An exposed leucine, projecting from a helix and ringed by binder side chains, was the most distinctive residue of this site on the target, a Uma2 family endonuclease from Nocardioidaceae. The binder was a 64-residue miniprotein. All structures and binding effects here were computed rather than measured, and they may be mistaken.

Target sequence: METMTLSRADVIVREGPYTRAERDALPDDGRRHELLDGVLVMSPAPSIRHQRIVFRLAVTLDAAAPKTHIVLVAPTDVTLGPTTVLEPDVLVGRRTDFTEIDLPTAPLLAVEVLSPSTRLFDLGRKKELLAEAGCPSYWTIDPTRPELTVWQLTDGQYVAAEVVGPDDTWTATAPYPVTITPRDLLDD

Starting binder sequence: MTEEEKKERRKQAFRILMVLEARIGEDEPEDFEELARIYMSVEKGDEDALEKAREFNEKWRAKQ

Modelled complex:
């Protein structure tokens, strides 16, 4: 059996600047197409493990959600400007903020499950763009530990308010009360 | 430096780093680690982060 190796072609970056309209005109190639302030990032389909974590987290969030809130998974456009369109792995927003096709404002929560090919985008520019848009809570999940980092917006910047280890049980207050144990997201 | 200038410099640094992230392969772990350090420098707001990104870009390109 061969060792799985990620190639340089797994993520494609076009410096642009590109607009939302230009992104929307791209053919469906099975990749996630995000705009980070005009830079087009085309990410590969996620692994099964990644998708399981996303699914289990979304179910947990949805089960606890007030009726005023919607939990969604990618692909769902978060449109933060003419050159910024993000598609978080999981998001929570107020029902009244959504249009038929997108969330045209910052979500209450955005979540990214980290992968080797997109890790630095998620911890770098994407995180900064969410902070600038006023997204109050941003979570990153390292699936290999597993570990959840809670980035809380404070005075316009994210601080790591919690780092929840695999077997730690933690109860969020934002976006609403919900209890997370990271190992449970792996179902292993 | 004004807040607007700092913001523009951060944008330029991120653009360089995002292009490099897509090009630096998994078989270049030392370069990927340096890339990660420069990302952290930009996130922290270090005033020399853009120069670090430009210098790293030049060094990496010279090896290609």
């Amino acid at each position: 059996m061969e060792t799985m190796t990620l190639s340089r072609a797994d993520v494609i970056v076009r410096e642009g600047p590109y607009t939302r309209a230009e992104r929307d005109a791209l053919p469906d190639d099975g990749r996630r197409h995000e705009l980070l302030d005009g830079v087009l990032v085309m990410s590969p389909a996620p692994s099964i493990r990644h998708q399981r974590i996303v699914f289990r987290l979304a179910v947990t969030l949805d089960a606890a959600a007030p009726k005023t809130h919607i939990v969604l998974v990618a692909p769902t456009d978060v449109t933060l400007g003419p050159t910024t369109v993000l598609e978080p792995d999981v998001l929570v927003g107020r029902r009244t903020d959504f249009t038929e096709i997108d969330l045209p404002t910052a979500p209450l929560l955005a979540v990214e499950v980290l992968s080797p090919s997109t890790r630095l985008f998620d911890l770098g520019r994407k995180k900064e763009l969410l902070a600038e848009a006023g997204c109050p809570s941003y979570w990153t999940i390292d699936p290999t530990r597993p570990e959840l980092t809670v980035w809380q917006l404070t005075d316009g910047q994210y601080v790591a308010a919690e780092v929840v280890g695999p077997d730690d049980t933690w109860t969020a207050t934002a976006p609403y009360p919900v209890t997370i144990t990271p190992r449970d997201l792996l179902d292993d | 430096m004004t807040e607007e200038e700092k913001k523009e410099r951060r944008k330029q640094a991120f653009r360089i780093l995002m292009v490099l992230e897509a090009r630096i392969g998994e078989d270049e772990p030392e370069d990927f680690e340096e890339l990660a350090r420069i990302y952290m420098s930009v996130e922290k707001g270090d005033e020399d982060a853009l120069e670090k990104a430009r210098e790293f870009n030049e060094k990496w390109r010279a090896k290609q």

That leucine, the target's Leu120, met Glu21 from the binder's first helix and Phe32, Leu35, Ala36 and Tyr39 from its second. Nearby, binder Phe14 lay across the target's Gly124, Arg125 and Glu128, while binder Met18 sat among the target's Leu36, Val39, Phe121 and Arg125. Salt bridges joined the binder's Arg10, Lys11 and Glu43 to the target's Glu128, Asp37 and Lys127, respectively. Each trial mutated the best design so far, called the parent sequence, and was judged against it.

Upon L35Y, in the first trial, the complex was predicted to form less readily. Leu35 had rested against the target's Leu120, whereas the tyrosine variant could not be placed reliably. A larger ring with a polar tip may have fitted poorly where two leucines had met, and the mutation was dropped.

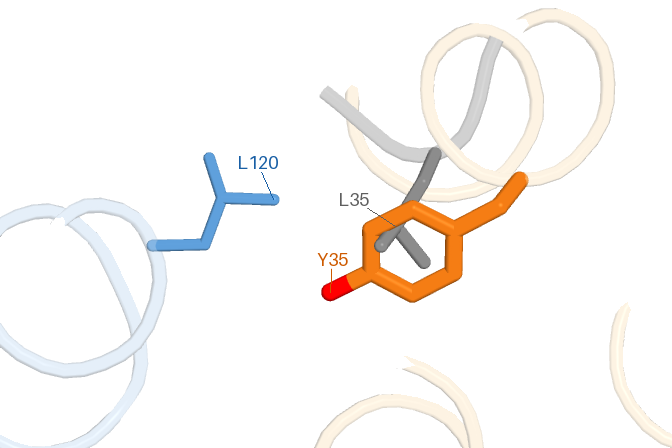
L35Y beside the target's Leu120, with the old side chain in gray, the new one in orange and the target's residues in blue. These views use one predicted model apiece and draw its polar contacts as dashes; the discussion ignores those that don't recur across predictions.

In predicted binding, the I24D variant was severely impaired. Ile24, in the loop after the binder's first helix, had made no consistent contact with the target, and the variant had no dependable pose, so contacts did not explain the loss. Possibly the isoleucine supported the binder's own fold in a way that a charged aspartate could not.

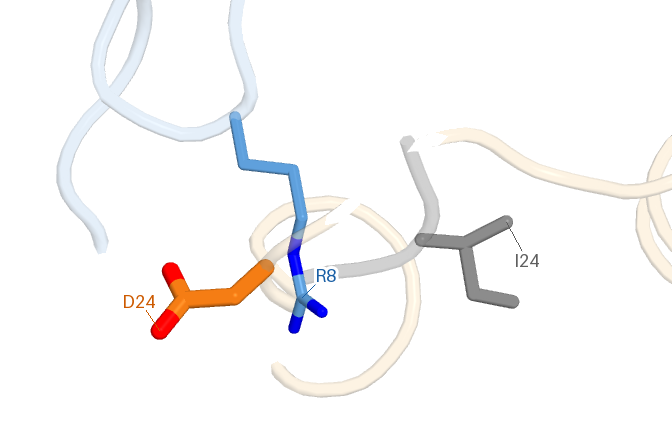
I24D near the target's Arg8, with the variant laid onto the earlier design's pose.

Following E43Y, on the second helix, the modelled complex was less stable. Glu43 had paired with the target's Lys127, and a neutral tyrosine could not supply that salt bridge. With the variant's position uncertain, it was unclear whether the lost charge or the added bulk was responsible. The starting design remained the parent sequence.

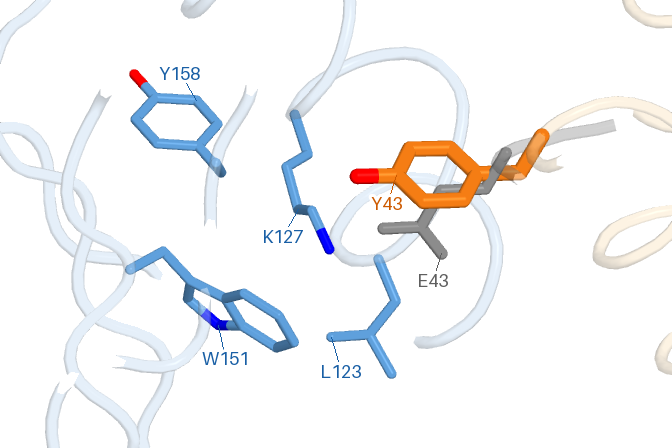
E43Y with the target's Leu123, Lys127, Trp151 and Tyr158.

The bottom line on F14Y was improved predicted binding. Like the phenylalanine, the tyrosine reached from the first helix to cover the target's Gly124, Arg125 and Glu128. Glycine leaves room on a helix surface for a flat ring, and a hydroxyl may have suited the charged neighbours, although no new hydrogen bond appeared. The mutation was carried forward.

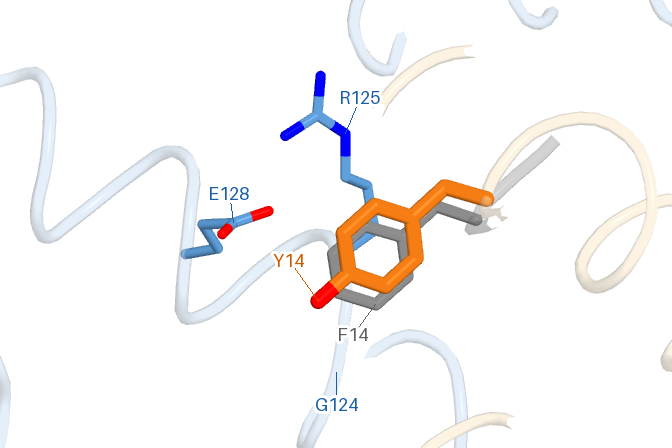
F14Y against the target's Gly124, Arg125 and Glu128.

When Y39N was introduced into the parent sequence, computed binding improved. Tyr39 had leaned from the second helix onto the target's Leu120, but the smaller asparagine only grazed that residue and Gly124. Binder Glu21 also lost its hydrogen bonds to the backbone of the target's Leu120 and Phe121, and binder Ala36 lost touch with Leu120. These losses did not explain the gain, though removing the ring may have eased crowding. Y39N joined F14Y in the parent sequence.

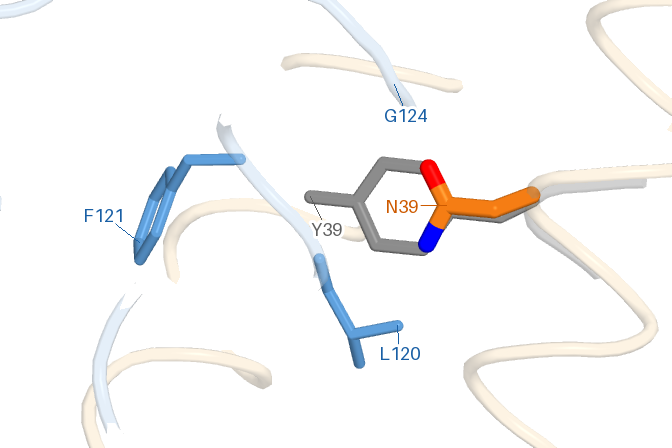
Y39N with the target's Leu120, Phe121 and Gly124.

With A22G and E43N together, predicted engagement with the target intensified greatly. Near the end of the first helix, Ala22 had sat against the target's Val11 and Val13, which glycine hardly reached. On the second helix, Asn43 exchanged the salt bridge with the target's Lys127 for a hydrogen bond to the backbone of its Leu123, a natural role for a short amide.

Elsewhere, the binder's loop engaged, with the Gly25 backbone hydrogen bonding to the target's Arg8 and Glu26 resting on the target's Ser7. Binder Ala36 also returned to the target's Leu120. Smaller side chains may have let the binder settle closer, but neither mutation was tested alone, so neither could take the credit. Both were carried forward.

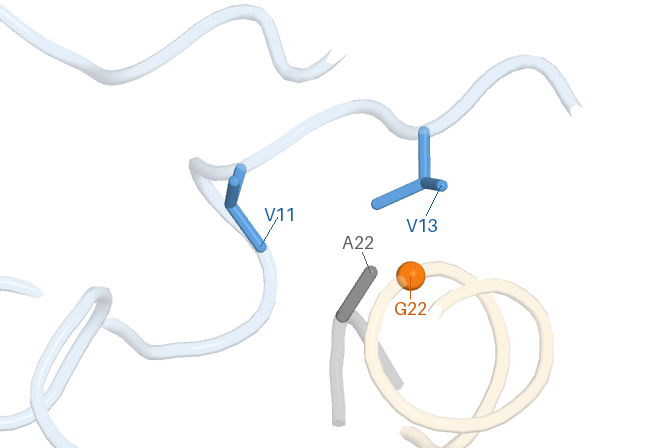
A22G beside the target's Val11 and Val13.

Upon Y14Q, the complex was expected to form far less readily. The tyrosine had spanned the target's Gly124, Arg125 and Glu128, while glutamine kept only Arg125. Taken with the earlier phenylalanine, this suggested that the position needed a broad aromatic face, which a flexible polar chain could not replace. Tyr14 stayed.

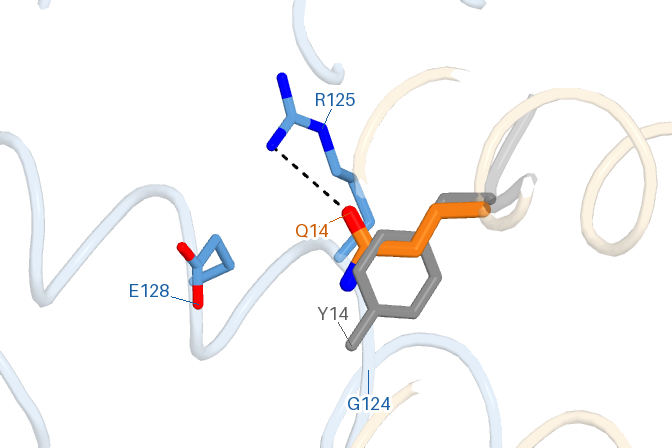
Y14Q against the target's Gly124, Arg125 and Glu128.

As for binding, the R10N variant was predicted to be impaired. On the first helix, the salt bridge from Arg10 to the target's Glu128 became a hydrogen bond from asparagine, and binder Glu26 left the target's Ser7. A short, neutral amide was probably a weaker partner for the carboxylate than a long, positive side chain, and the arginine was retained.

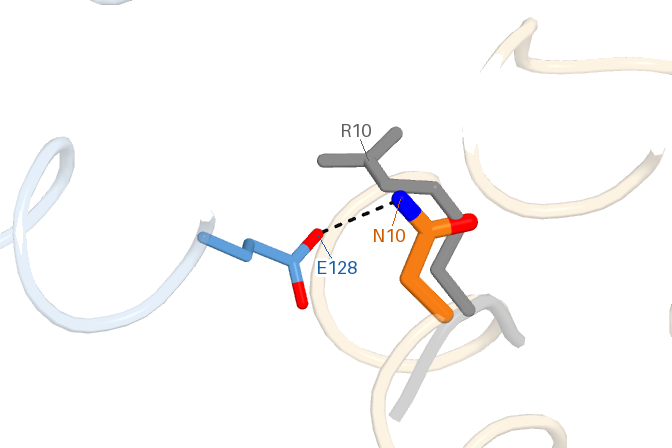
R10N beside the target's Glu128.

Following E21Y, the modelled complex was about equally stable. The tyrosine kept the glutamate's contacts with the target's Leu120 and Phe121 and extended to its Leu6, Arg8 and Ser117. It also hydrogen bonded to the Ser117 backbone and, through its own backbone, to Arg8. Binder Lys11 gained packing against the target's Asp37 and Arg125.

However, the binder's loop let go of the target's Ser7 and Arg8, and binder Arg15 stopped resting on the target's Glu15. Gains and losses may have cancelled, and the parent sequence was unchanged.

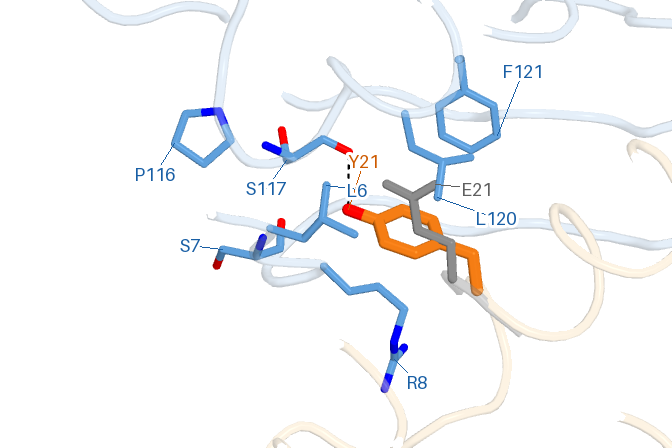
E21Y among the target's Leu6, Ser7, Arg8, Ser117, Leu120 and Phe121.

The net result of pairing R15I with E21Y was essentially unaffected predicted binding. Arg15, on the first helix, had hydrogen bonded to the backbone of the target's Glu15 and Asp37 and lain against Glu15 and Val39. Isoleucine gave up those bonds and packed against Asp37 and Val39. Tyr21 again reached the target's Leu6 and Arg8, and binder Arg10 and Lys11 gained packing, but the loop contacts disappeared and binder Phe32 left the target's Leu120. Since E21Y alone had been neutral, isoleucine appeared to be tolerated in this setting. Neither mutation was kept.

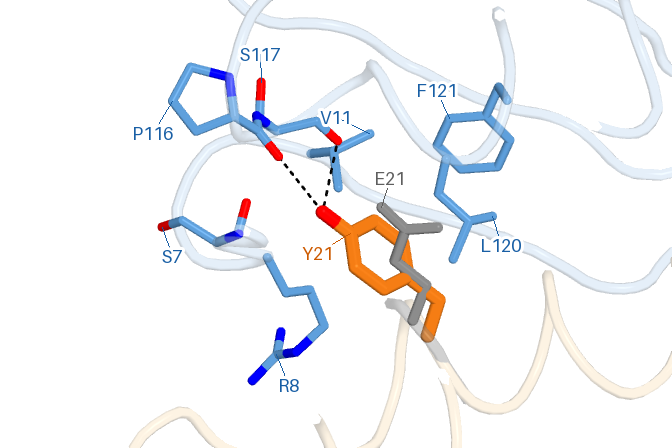
E21Y in the double mutant, with the target's Ser7, Arg8, Val11, Ser117, Leu120 and Phe121.

When R15N was made in the parent sequence, computed binding held roughly steady. Of the arginine's contacts, asparagine preserved only the one with the target's Val39, while binder Lys11 picked up the target's Arg125. Neither the positive charge nor the hydrogen bonds to the target's backbone seemed essential here, but the mutation offered no advantage and was set aside.

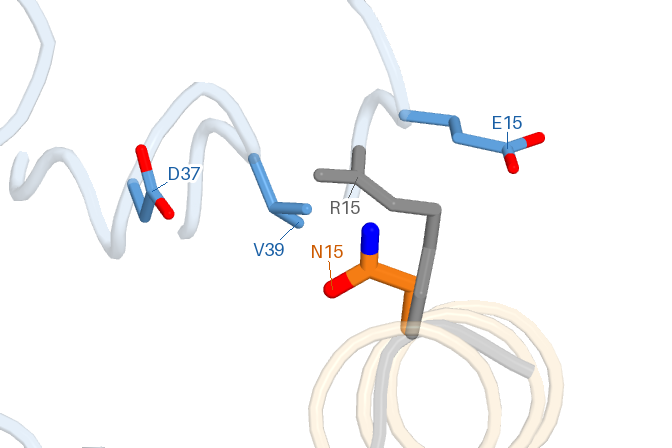
R15N with the target's Glu15, Asp37 and Val39.

The F32V variant's engagement with the target was predicted to fade. From the second helix, Phe32 had touched both Arg8 and Leu120 of the target, and valine held on to neither. The binder's loop contacts also went, as did the packing of its Ala36 against the target's Leu120. The large ring, which was retained, may have steadied this whole end of the interface.

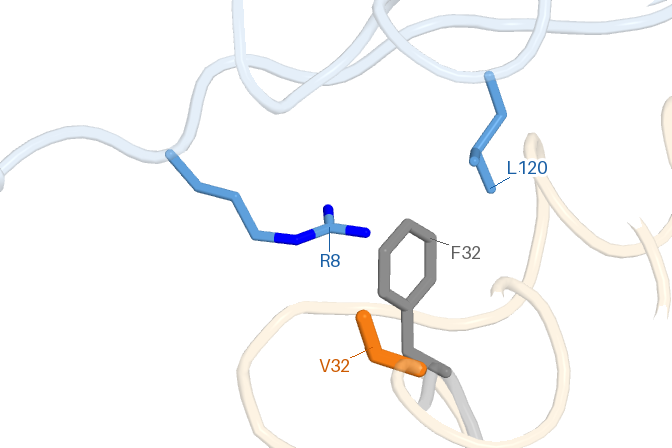
F32V with the target's Arg8 and Leu120.

Upon R15L, the complex was predicted to form much less readily. Leucine touched only the target's Glu15, losing the backbone hydrogen bonds and the contact with Val39, and the binder's loop disengaged. Arginine, isoleucine and asparagine had all reached the target's Val39, so that contact may have been the important one. Loop release was a weaker explanation, having also occurred in neutral trials. The mutation was discarded.

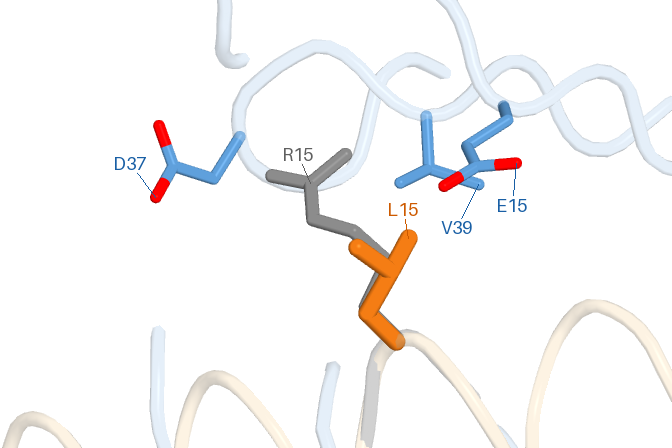
R15L with the target's Glu15, Asp37 and Val39.

In terms of computed binding, the E21V variant was impaired. Glu21 had lain against the target's Leu120 and Phe121, but the shorter valine reached only Phe121. A new hydrogen bond from binder Asn39 to the target's Leu120 backbone evidently did not compensate. Hydrophobic neighbours were thus no guarantee that a hydrophobic replacement would help, and the glutamate stayed.

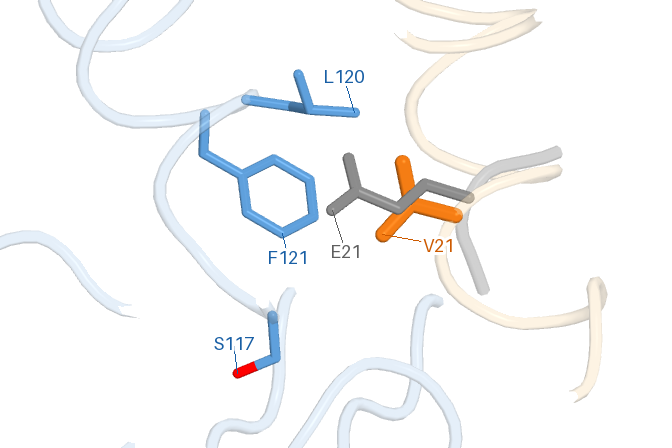
E21V with the target's Ser117, Leu120 and Phe121.

Following E21T, the predicted complex was about as stable as that of the parent sequence. Threonine likewise kept only the target's Phe121, while the loop contacts and the packing of binder Phe32 against the target's Arg8 were lost. The contacts did not explain why it fared better than the similarly shaped valine. Glutamate, tyrosine and threonine all carry a side-chain oxygen, so some polarity may have suited this position. The mutation was not adopted.

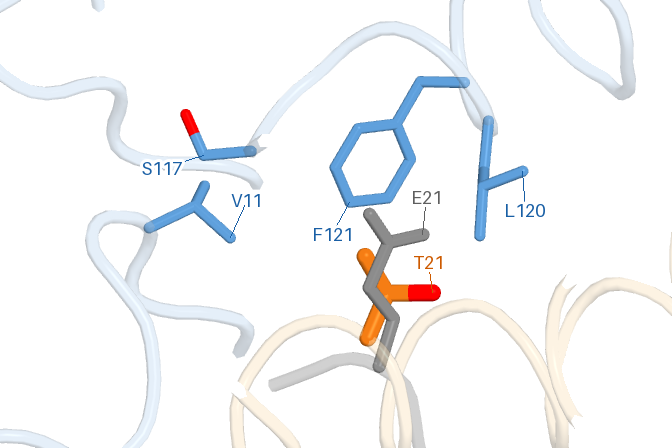
E21T with the target's Val11, Ser117, Leu120 and Phe121.

The verdict on F32N was much poorer predicted binding. Asparagine hydrogen bonded to the target's Arg8 but lost the ring's packing against Arg8 and Leu120, and the binder's loop and Ala36 again lost their contacts. The drop was greater than with valine, suggesting that hydrophobic character mattered here as well as size. Phe32 was kept.

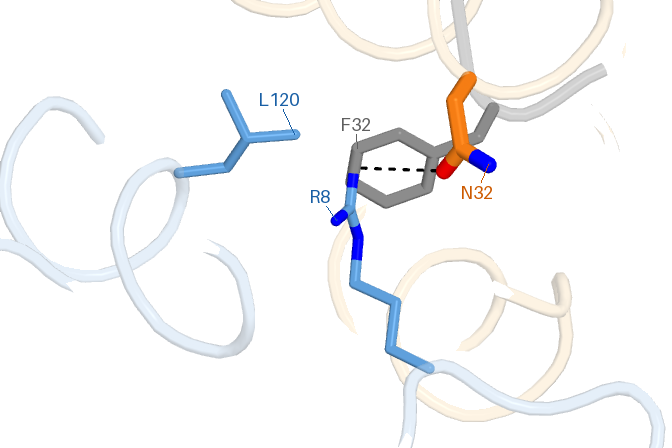
F32N with the target's Arg8 and Leu120.

When R10K and F32A were introduced together, modelled binding declined. Lysine preserved the salt bridge to the target's Glu128 and also packed against it, whereas alanine made no lasting contact in place of the ring. Binder Arg15, Gly25 and Ala36 each lost a contact, with the target's Glu15, Arg8 and Leu120, respectively. The other mutations at position 32 made the missing ring a plausible cause, but this trial could not separate the two changes, and both were dropped.

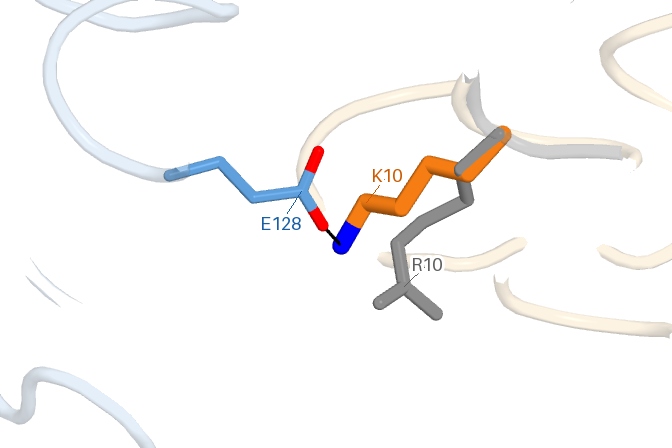
R10K beside the target's Glu128.

The R10Y variant's predicted engagement with the target faded sharply. Tyrosine removed the charge that had paired with the target's Glu128, and no trustworthy pose emerged. As with asparagine, the result fitted a preference for a positive side chain, and the rigid ring may have added a steric cost.

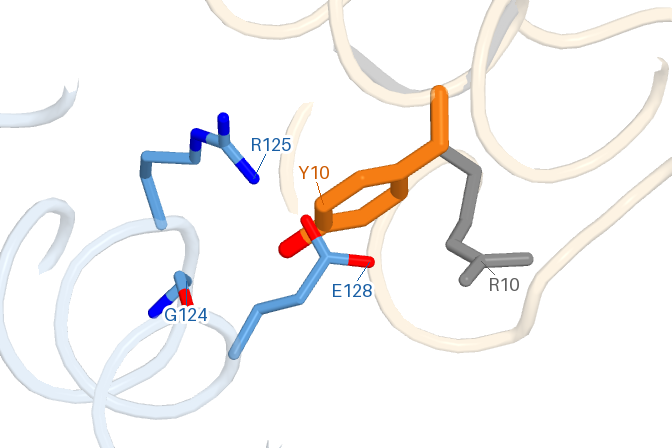
R10Y near the target's Gly124, Arg125 and Glu128, with the variant laid onto the earlier design's pose.

The best design overall carried F14Y, A22G, Y39N and E43N. It was predicted to bind far better than the starting design, and its interface was modelled with confidence.

Final binder sequence: MTEEEKKERRKQAYRILMVLEGRIGEDEPEDFEELARINMSVNKGDEDALEKAREFNEKWRAKQ

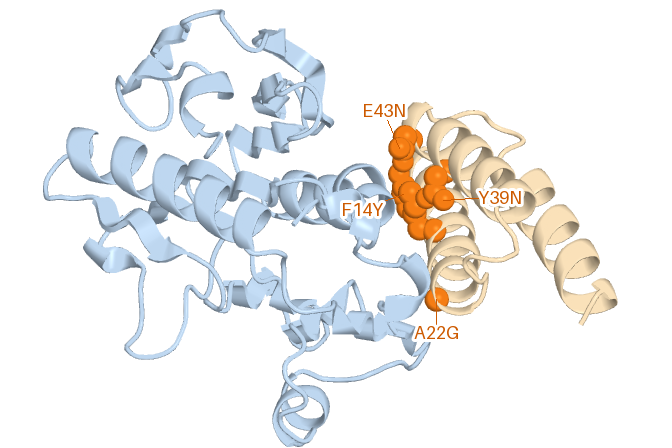
The whole final complex, with the target in pale blue, the binder in pale orange and the side chains that differ from the start as orange spheres.

The predictions favored a binder with an aromatic ring at position 14, preferably tyrosine, over the target's Gly124, a phenylalanine at 32 spanning the target's Arg8 and Leu120, and a positive side chain at 10 facing the target's Glu128. Binder Met18 occupied the patch around the target's Leu36, Val39 and Phe121, though it was never varied. On the binder, leucine was preferred to tyrosine at 35 and asparagine to tyrosine at 39, while Gly22 and Asn43 were favored as a pair. Position 15 accepted side chains that still reached the target's Val39, and position 21 accepted those with a polar group.

The predictions disfavored removing the binder's rings at 14 or 32, neutralizing position 10, and placing tyrosine at 43, aspartate at 24, leucine at 15 or valine at 21. Added contacts alone were a poor guide to predicted binding, since a gain at one position often came with losses elsewhere in the interface.